# A nanobody against a Rhodobacterales single-stranded DNA-binding protein

The site on this single-stranded DNA-binding protein from Rhodobacterales poses a mixed chemical problem. A helix presents aspartates, which need polar partners, beside small hydrophobic side chains, while a nearby strand offers backbone hydrogen bonds. All structures and binding outcomes here are computed, and none comes from an assay.

Target sequence: MGNISPKQLRVRGIIQVIIREDMTVNEVKSPNTWTLRGRLTDDARSNARKQGAGNITNFRLAVNQPVFIGGEIDSRENYFNVTVYDADKADVAAALQKGDKVEVIGLAQLRKSEWTDRDSGEARERWNMELHVTEGFSEFAVTLLESKAAAKDPEPAE

Starting nanobody: QVQLVESGGGLVQAGGSLRLSCTASGRTSSIAVTAWFRQAPGKERDRVSAISSSGTASWYHDSVKGRFTISRDNAKNTVYLQMNSLKPEDTAVYYCAAKLASPSPGGYQEFYWGQGTQVTVSS

The two are predicted to dock like this:
């Protein structure tokens, strides 16, 4: 915001509210934007929507983050599920392959997965943090940084 | 199932142009993305460009940006790669590939591949 504060405006006896004329529904939501860079653990998967037109694309990222332990640099791998809901971005992302390095800008969403264990027959559930690339946010993107499929992939829990 | 047929390859001098075509048949309405890959002698196959099913979104490898243009004509089920300002390092077999959207999540998905077309750029 500019150099003017509400208190400066009140000194003149009038409080003025500056409202942008181009505000959209997306601008009134609570901010929730994550930027992650990582490599795909497997090829991206494309699925037709059950309702509506277009496809969605899913992939999993392995993200290496440097950490300092005992004065030395180490690294930690974290895994994130990405769902691309924006139809055109999803279709291009469907071409991503195992080992591709990408940057994803989207919103974080906690999502519950439920299933029945095939061996025991018991109901199971897991909460996963997902990154969603939704429509209506021009800053959300999936960007291919390196097309190499060179990294060894850890086996993520499914 | 989807079948892909490439055409338009050939021999061209550096600085020249070629237009590759990829015509799809079969379950073409399920195609989510179509891409061009290339494989030079002794190299791994690498992605060159990709285009969405609507044709409104595309991606290019950095080495071809500004020189290559991907486009599609959905009435003909054909994707084109216009290659301008060709360099000897563009010499490769170019493959068309398509990935189909699945009606359900999960399951493995791989590209369907064409047979490839040779592009040779002489100095």
């Amino acid at each position: 915001m500019g150099n003017i504060s509400p208190k400066q405006l009140r000194v003149r006896g009038i409080i003025q509210v500056i409202i942008r004329e181009d505000m959209t529904v997306n601008e009134v939501k609570s901010p929730n934007t994550w930027t992650l860079r990582g490599r795909l653990t497997d090829d991206a998967r494309s699925n037709a929507r059950k309702q509506g037109a277009g496809n969605i694309t899913n992939f999993r990222l392995a993200v290496n983050q440097p950490v300092f332990i005992g004065g030395e640099i180490d690294s930690r791998e974290n895994y994130f599920n990405v769902t691309v809901y924006d139809a055109d971005k999803a279709d291009v992302a469907a071409a991503l392959q195992k080992g591709d390095k990408v940057e994803v800008i989207g919103l974080a969403q906690l999502r519950k997965s439920e299933w029945t264990d095939r061996d025991s027959g018991e109901a199971r559930e897991r909460w996963n943090m997902e990154l969603h690339v939704t429509e209506g946010f021009s800053e959300f993107a999936v960007t291919l940084l390196e097309s190499k499929a060179a990294a060894k992939d850890p086996e993520p829990a499914e | 199932q989807v079948q892909l047929v490439e055409s338009g390859g050939g021999l061209v001098q550096a600085g020249g142009s070629l237009r590759l075509s990829c015509t799809a048949s079969g379950r073409t309405s399920s195609i989510a993305v179509t891409a061009w890959f290339r494989q030079a002698p002794g190299k791994e196959r690498d992605r060159v460009s990709a285009i969405s099913s609507s044709g409104t979104a595309s991606w290019y490898h950095d080495s071809v940006k500004g020189r290559f243009t991907i486009s599609r004509d959905n009435a003909k089920n054909t994707v084109y790669l216009q290659m301008n300002s060709l360099k000897p390092e563009d010499t490769a077999v170019y493959y068309c590939a398509a990935k189909l959207a699945s009606p359900s999540p999960g399951g493995y998905q791989e590209f369907y591949w064409g047979q490839g077309t040779q592009v040779t750029v002489s100095s």

Numbering is sequential along each chain. Every swap is in the binder, and each mutant is built from, and compared with, the incumbent, the best design so far.

## Phenylalanine in place of Ser52, lysine in place of Ser104

If tested, this mutant is expected to come out far behind the starting design. Ser52 in CDR2 rests against target Asp91, and the Ser104 backbone in CDR3 hydrogen-bonds to target Asn47. An aromatic ring may crowd the aspartate, but no reliable complex emerges, and neither swap is isolated.

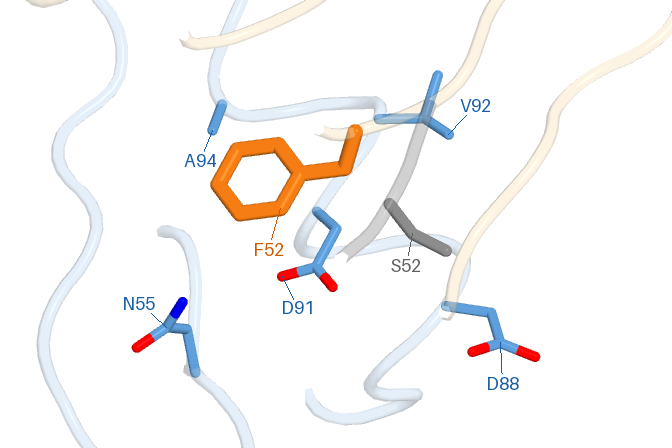
Phenylalanine (orange) in place of Ser52 (gray), with target residues including Asp88 and Asp91 (blue). Each close-up shows one of several predicted models, with close polar atoms joined by dashes; the discussion ignores those that don't recur across predictions.

## Leucine in place of Phe111

Introduced into the incumbent, leucine produces a large predicted loss in binding. Phe111 in CDR3 lies against target Ala95 and Gln97. The mutant cannot be placed reliably, but leucine may cover this patch less well than a flat ring.

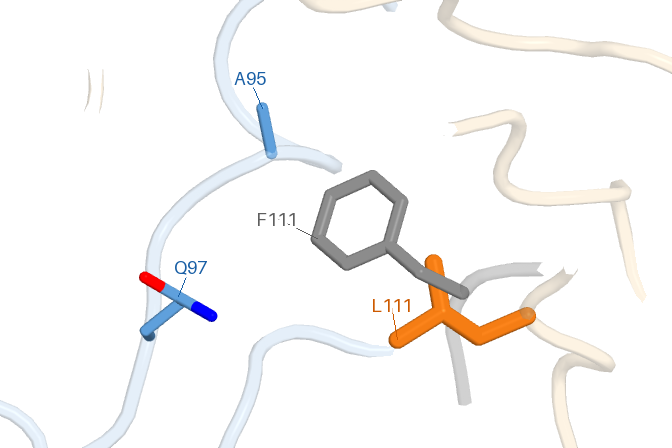
Leucine in place of Phe111, overlaid on the incumbent's pose beside target Ala95 and Gln97.

## Serine in place of Ala32

This swap modifies CDR1, and predicted affinity falls sharply. Ala32 only grazes target Ser46, Asn55 and Asp91, and the mutant's binding mode is uncertain. Such light contacts do not explain the loss.

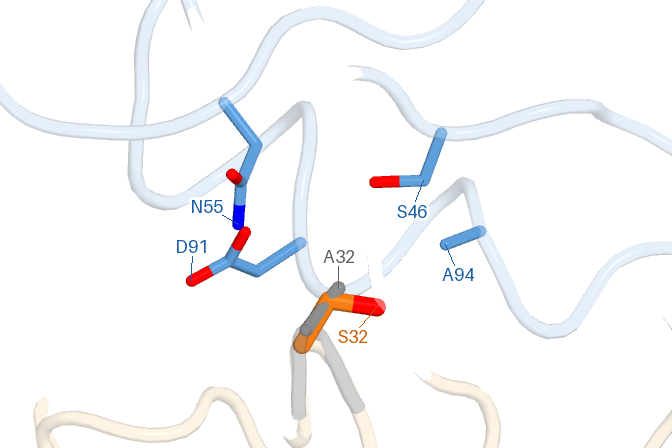
Serine in place of Ala32, with target Ser46, Asn55 and Asp91.

## Leucine in place of Ala57, threonine in place of Gln109

This mutant is predicted to associate far less readily than the incumbent. Ala57 in CDR2 touches target Asp88, while Gln109 in CDR3 lies against target Arg45 and Ser46, hydrogen-bonding to the latter's backbone. Without a dependable structure, the loss cannot be assigned to either swap.

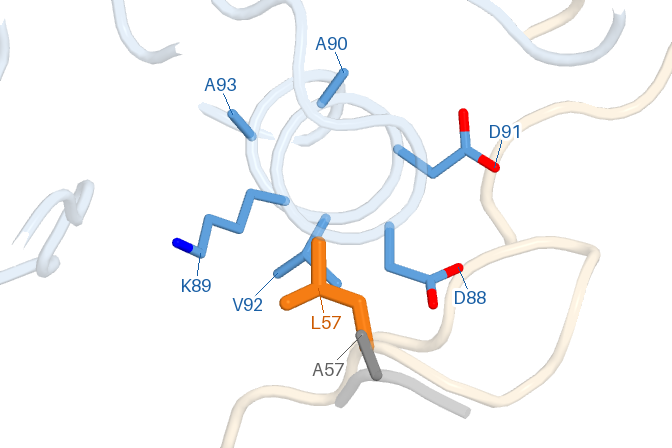
Leucine in place of Ala57, overlaid on the incumbent's pose near target Asp88, Lys89 and Val92.

## Serine in place of Ala32, leucine in place of Ala57

With both in place, the binder is predicted to outperform the incumbent, and both carry forward. Leu57 reaches beyond target Asp88 to Lys89 and Val92, while Ser32 makes only glancing contact. Hydrogen bonds to target Asn47 and Gln97 are lost elsewhere. Since Ser32 alone fares badly, leucine makes the difference in this background, probably by covering nonpolar surface on the helix.

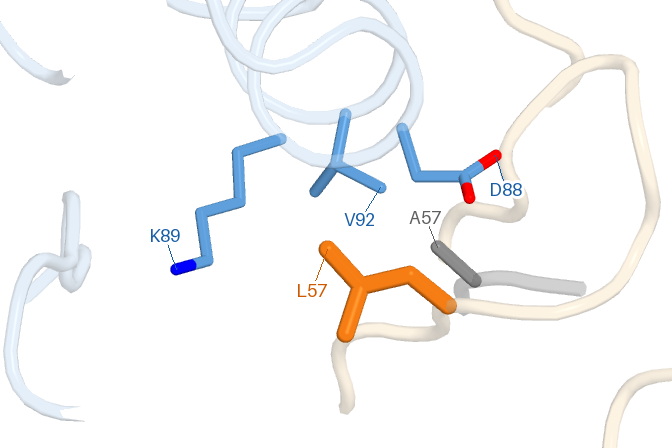
Leucine in place of Ala57, with target Asp88, Lys89 and Val92.

## Aspartate in place of Ala101, lysine in place of Ser102

Carrying these CDR3 swaps, the binder is expected to attach far less firmly. In the incumbent, Ala101 skims target Asn55 and Ser102 skims target Ala48. Charges may be poorly accommodated against these neutral residues, though no trustworthy structure confirms this.

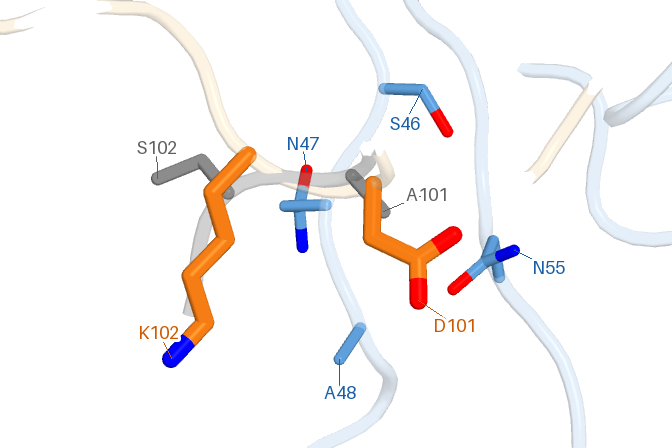
Aspartate and lysine in place of Ala101 and Ser102, overlaid on the incumbent's pose near target Ala48 and Asn55.

## Serine in place of Leu57, lysine in place of Pro105

This pair is predicted to finish far behind the incumbent. Pro105 in CDR3 has no stable target contact, whereas Leu57 covers target Asp88, Lys89 and Val92. Losing that cover is a plausible cause, but so is loosening the loop, and the mutant's placement is unresolved.

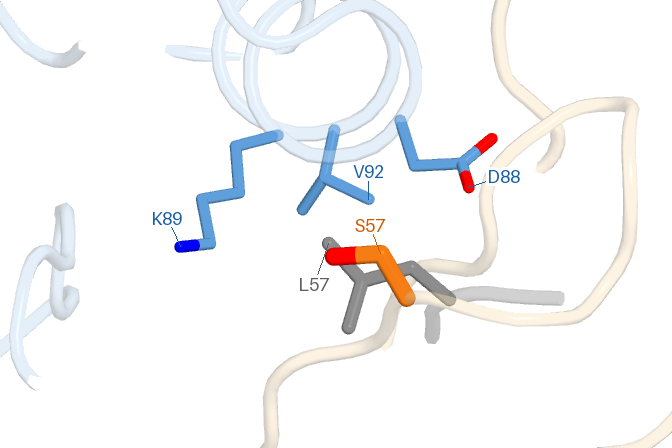
Serine in place of Leu57, with target Asp88, Lys89 and Val92.

## Asparagine in place of Thr56

Introduced into CDR2, asparagine produces a predicted gain in binding and is kept. Thr56 hydrogen-bonds to target Asp88, which Asn56 merely brushes. Elsewhere, the backbone of binder Gly106 gains a hydrogen bond to target Arg45. The local contacts do not explain the improvement.

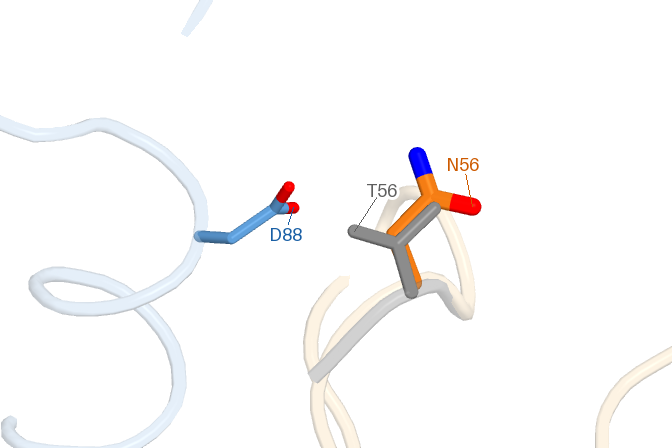
Asparagine in place of Thr56, with target Asp88.

## Threonine in place of Ala101, glutamate in place of Gly107

These swaps modify CDR3, and computed affinity falls. Ala101 sits against target Ser46, Asn47 and Asn55; Thr101 meets target Gly54 and Asn55 instead. Position 107 touches only lightly before and after. The binder shifts, its Val33 leaving target Ala94 and Ala95 and its Ser102 losing a backbone bond to target Ser46. New contacts elsewhere apparently fail to compensate.

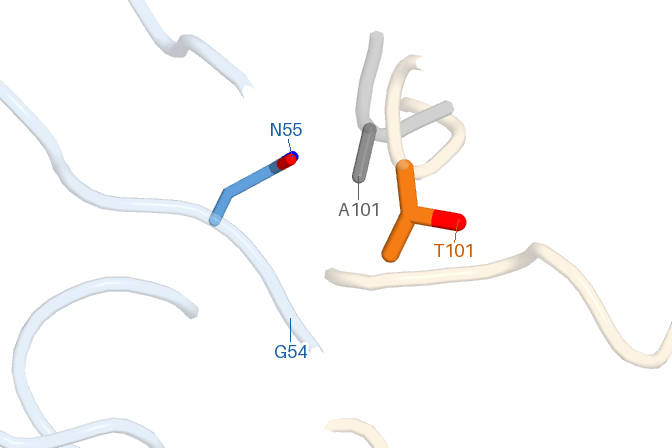
Threonine in place of Ala101 near target Gly54 and Asn55, with the incumbent overlaid on the mutant's pose.

## Alanine in place of Ser32, arginine in place of Asn56

The modelled mutant associates about as readily as the incumbent, which stays. Arg56 forms a salt bridge with target Asp88, and position 32 remains in marginal contact. The ion pair brings no net benefit in this combination, perhaps because both charges must shed water.

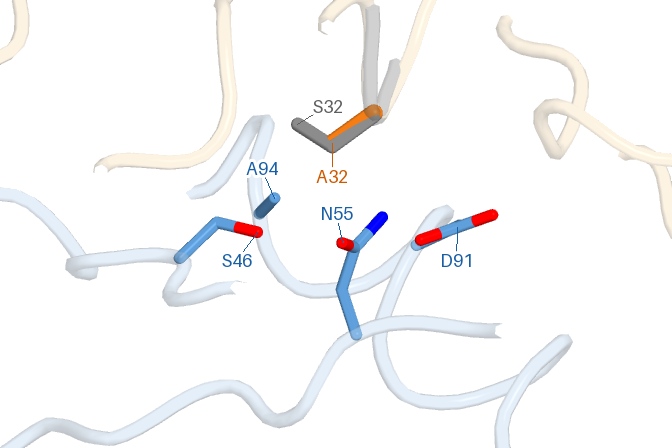
Alanine in place of Ser32, with target Ser46, Asn55 and Asp91.

## Tyrosine in place of Ser32

With tyrosine in place, the binder is predicted to underperform the incumbent by a wide margin. Ser32 grazes target Ser46, Asn55, Asp91 and Ala94, but Tyr32 finds no lasting partner. The binder moves, pulling its Val33 off the target helix, which suggests that the ring does not fit.

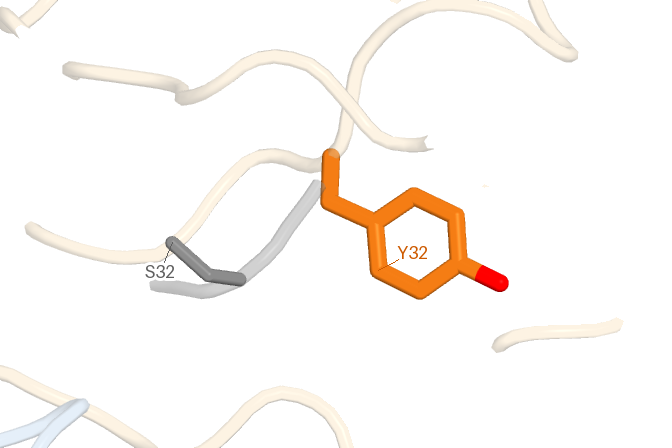
Tyrosine in place of Ser32, with the incumbent overlaid on the mutant's pose.

## Arginine in place of Pro103, threonine in place of Gln109

Carrying these CDR3 swaps, the binder is expected to attach more firmly, and both are retained. Arg103 brushes target Ala48, where proline had no steady contact. Thr109 gives up glutamine's bond to target Ser46 and rests against target Asp43 and Arg45, while binder Ser32 now hydrogen-bonds to that serine. The loop may settle more favorably, but neither swap earns sole credit.

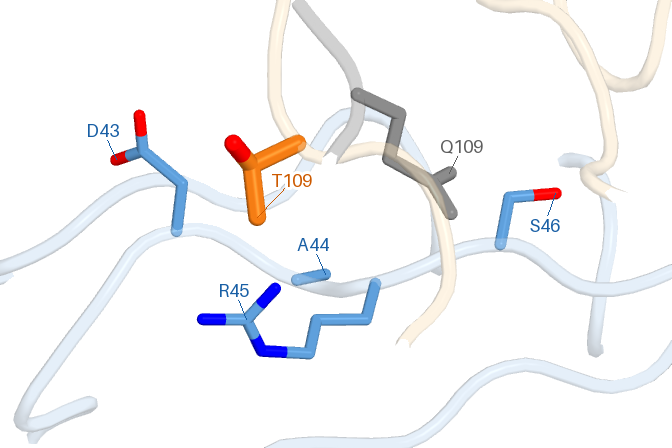
Threonine in place of Gln109, with target Asp43, Arg45 and Ser46.

## Histidine in place of Val33, tyrosine in place of Phe111

If tested, this mutant is expected to trail far behind the incumbent. Val33 in CDR1 nestles against target Asp91, Ala94 and Ala95, and binder Phe111 also meets that last alanine. Both swaps add bulk and polarity, which may disturb this nonpolar fit, though no convincing complex is obtained.

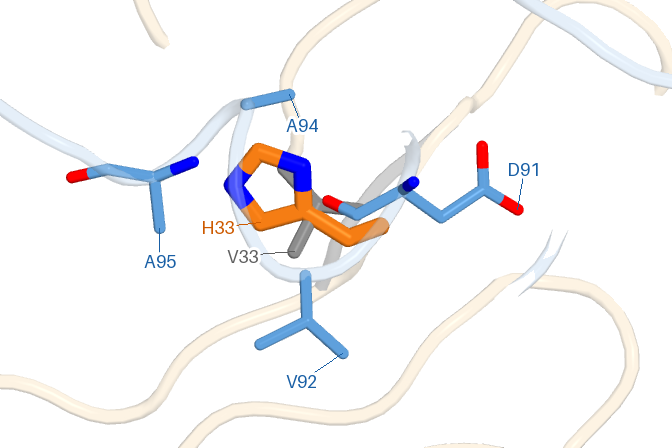
Histidine in place of Val33, overlaid on the incumbent's pose near target Asp91, Ala94 and Ala95.

## Alanine in place of Ser32, asparagine in place of Thr109

Introduced together, these swaps produce essentially no net change in predicted binding and are not kept. Ala32 cannot make serine's hydrogen bond to target Ser46, but Asn109 gains one to the backbone of target Ala44. Some CDR3 backbone bonds also disappear, so gains and losses may cancel.

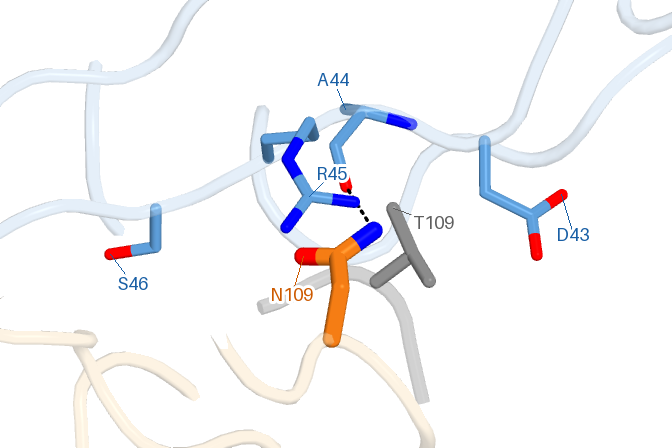
Asparagine in place of Thr109, with target Asp43, Ala44 and Arg45.

## Glycine in place of Tyr108, serine in place of Thr109

These swaps trim CDR3 side chains, and predicted affinity holds roughly steady, leaving the incumbent unchanged. Gly108 preserves tyrosine's backbone hydrogen bond to target Ser46, which needs no ring. Ser109 touches target Asp43 and Arg45 more lightly than threonine does.

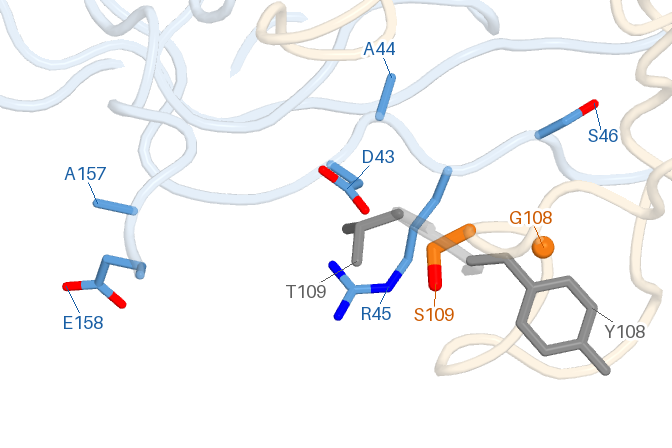
Glycine and serine in place of Tyr108 and Thr109, with target Asp43, Arg45 and Ser46.

## Asparagine in place of Ser32, phenylalanine in place of Tyr108

This mutant is predicted to associate less readily than the incumbent. Asn32 keeps a hydrogen bond to target Ser46 but no longer rests on target Asn55. Phe108 trades the backbone bond with target Ser46 for contact with target Arg45. Binder Lys99 and Thr109 also lose packing, suggesting a looser fit that either swap could cause.

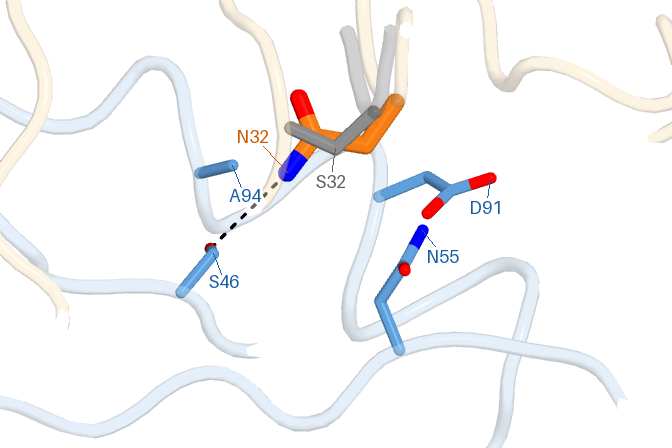
Asparagine in place of Ser32, with target Ser46, Asn55 and Asp91.

## The accumulated swaps

The best design carries Ser32, Asn56, Leu57, Arg103 and Thr109. It is predicted to bind far better than the starting nanobody, through a confidently modelled interface.

Final nanobody: QVQLVESGGGLVQAGGSLRLSCTASGRTSSISVTAWFRQAPGKERDRVSAISSSGNLSWYHDSVKGRFTISRDNAKNTVYLQMNSLKPEDTAVYYCAAKLASRSPGGYTEFYWGQGTQVTVSS

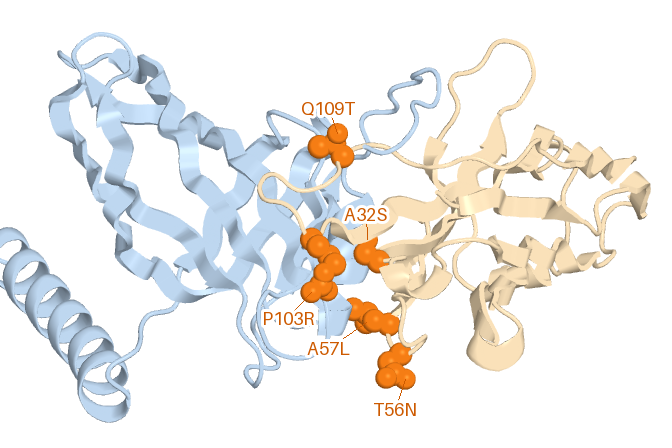
The final complex, with the target pale blue, the binder pale orange and the changed side chains as orange spheres.

## What this target wants

Along the target helix, the predictions favor hydrophobic binder residues: Val33 and Phe111 around target Ala95, and Leu57 reaching target Val92. Binder serines 52 to 54 supply small hydrogen-bonding partners for target Asp88 and Asp91. Binder Arg47, paired with target Asp100, and binder Lys99, bonded to target backbone, are never varied.

Along the target strand, the predictions favor a CDR3 that bonds through its backbone, with small, neutral residues at 101 and 102. Binder position 32 suits serine or alanine, depending on context, while 56, 108 and 109 appear more tolerant. The changes to avoid are a ring at 32, leucine at 111 and, on the weaker evidence of paired swaps, bulk at 33 or 52 and charge at 101, 102 or 107.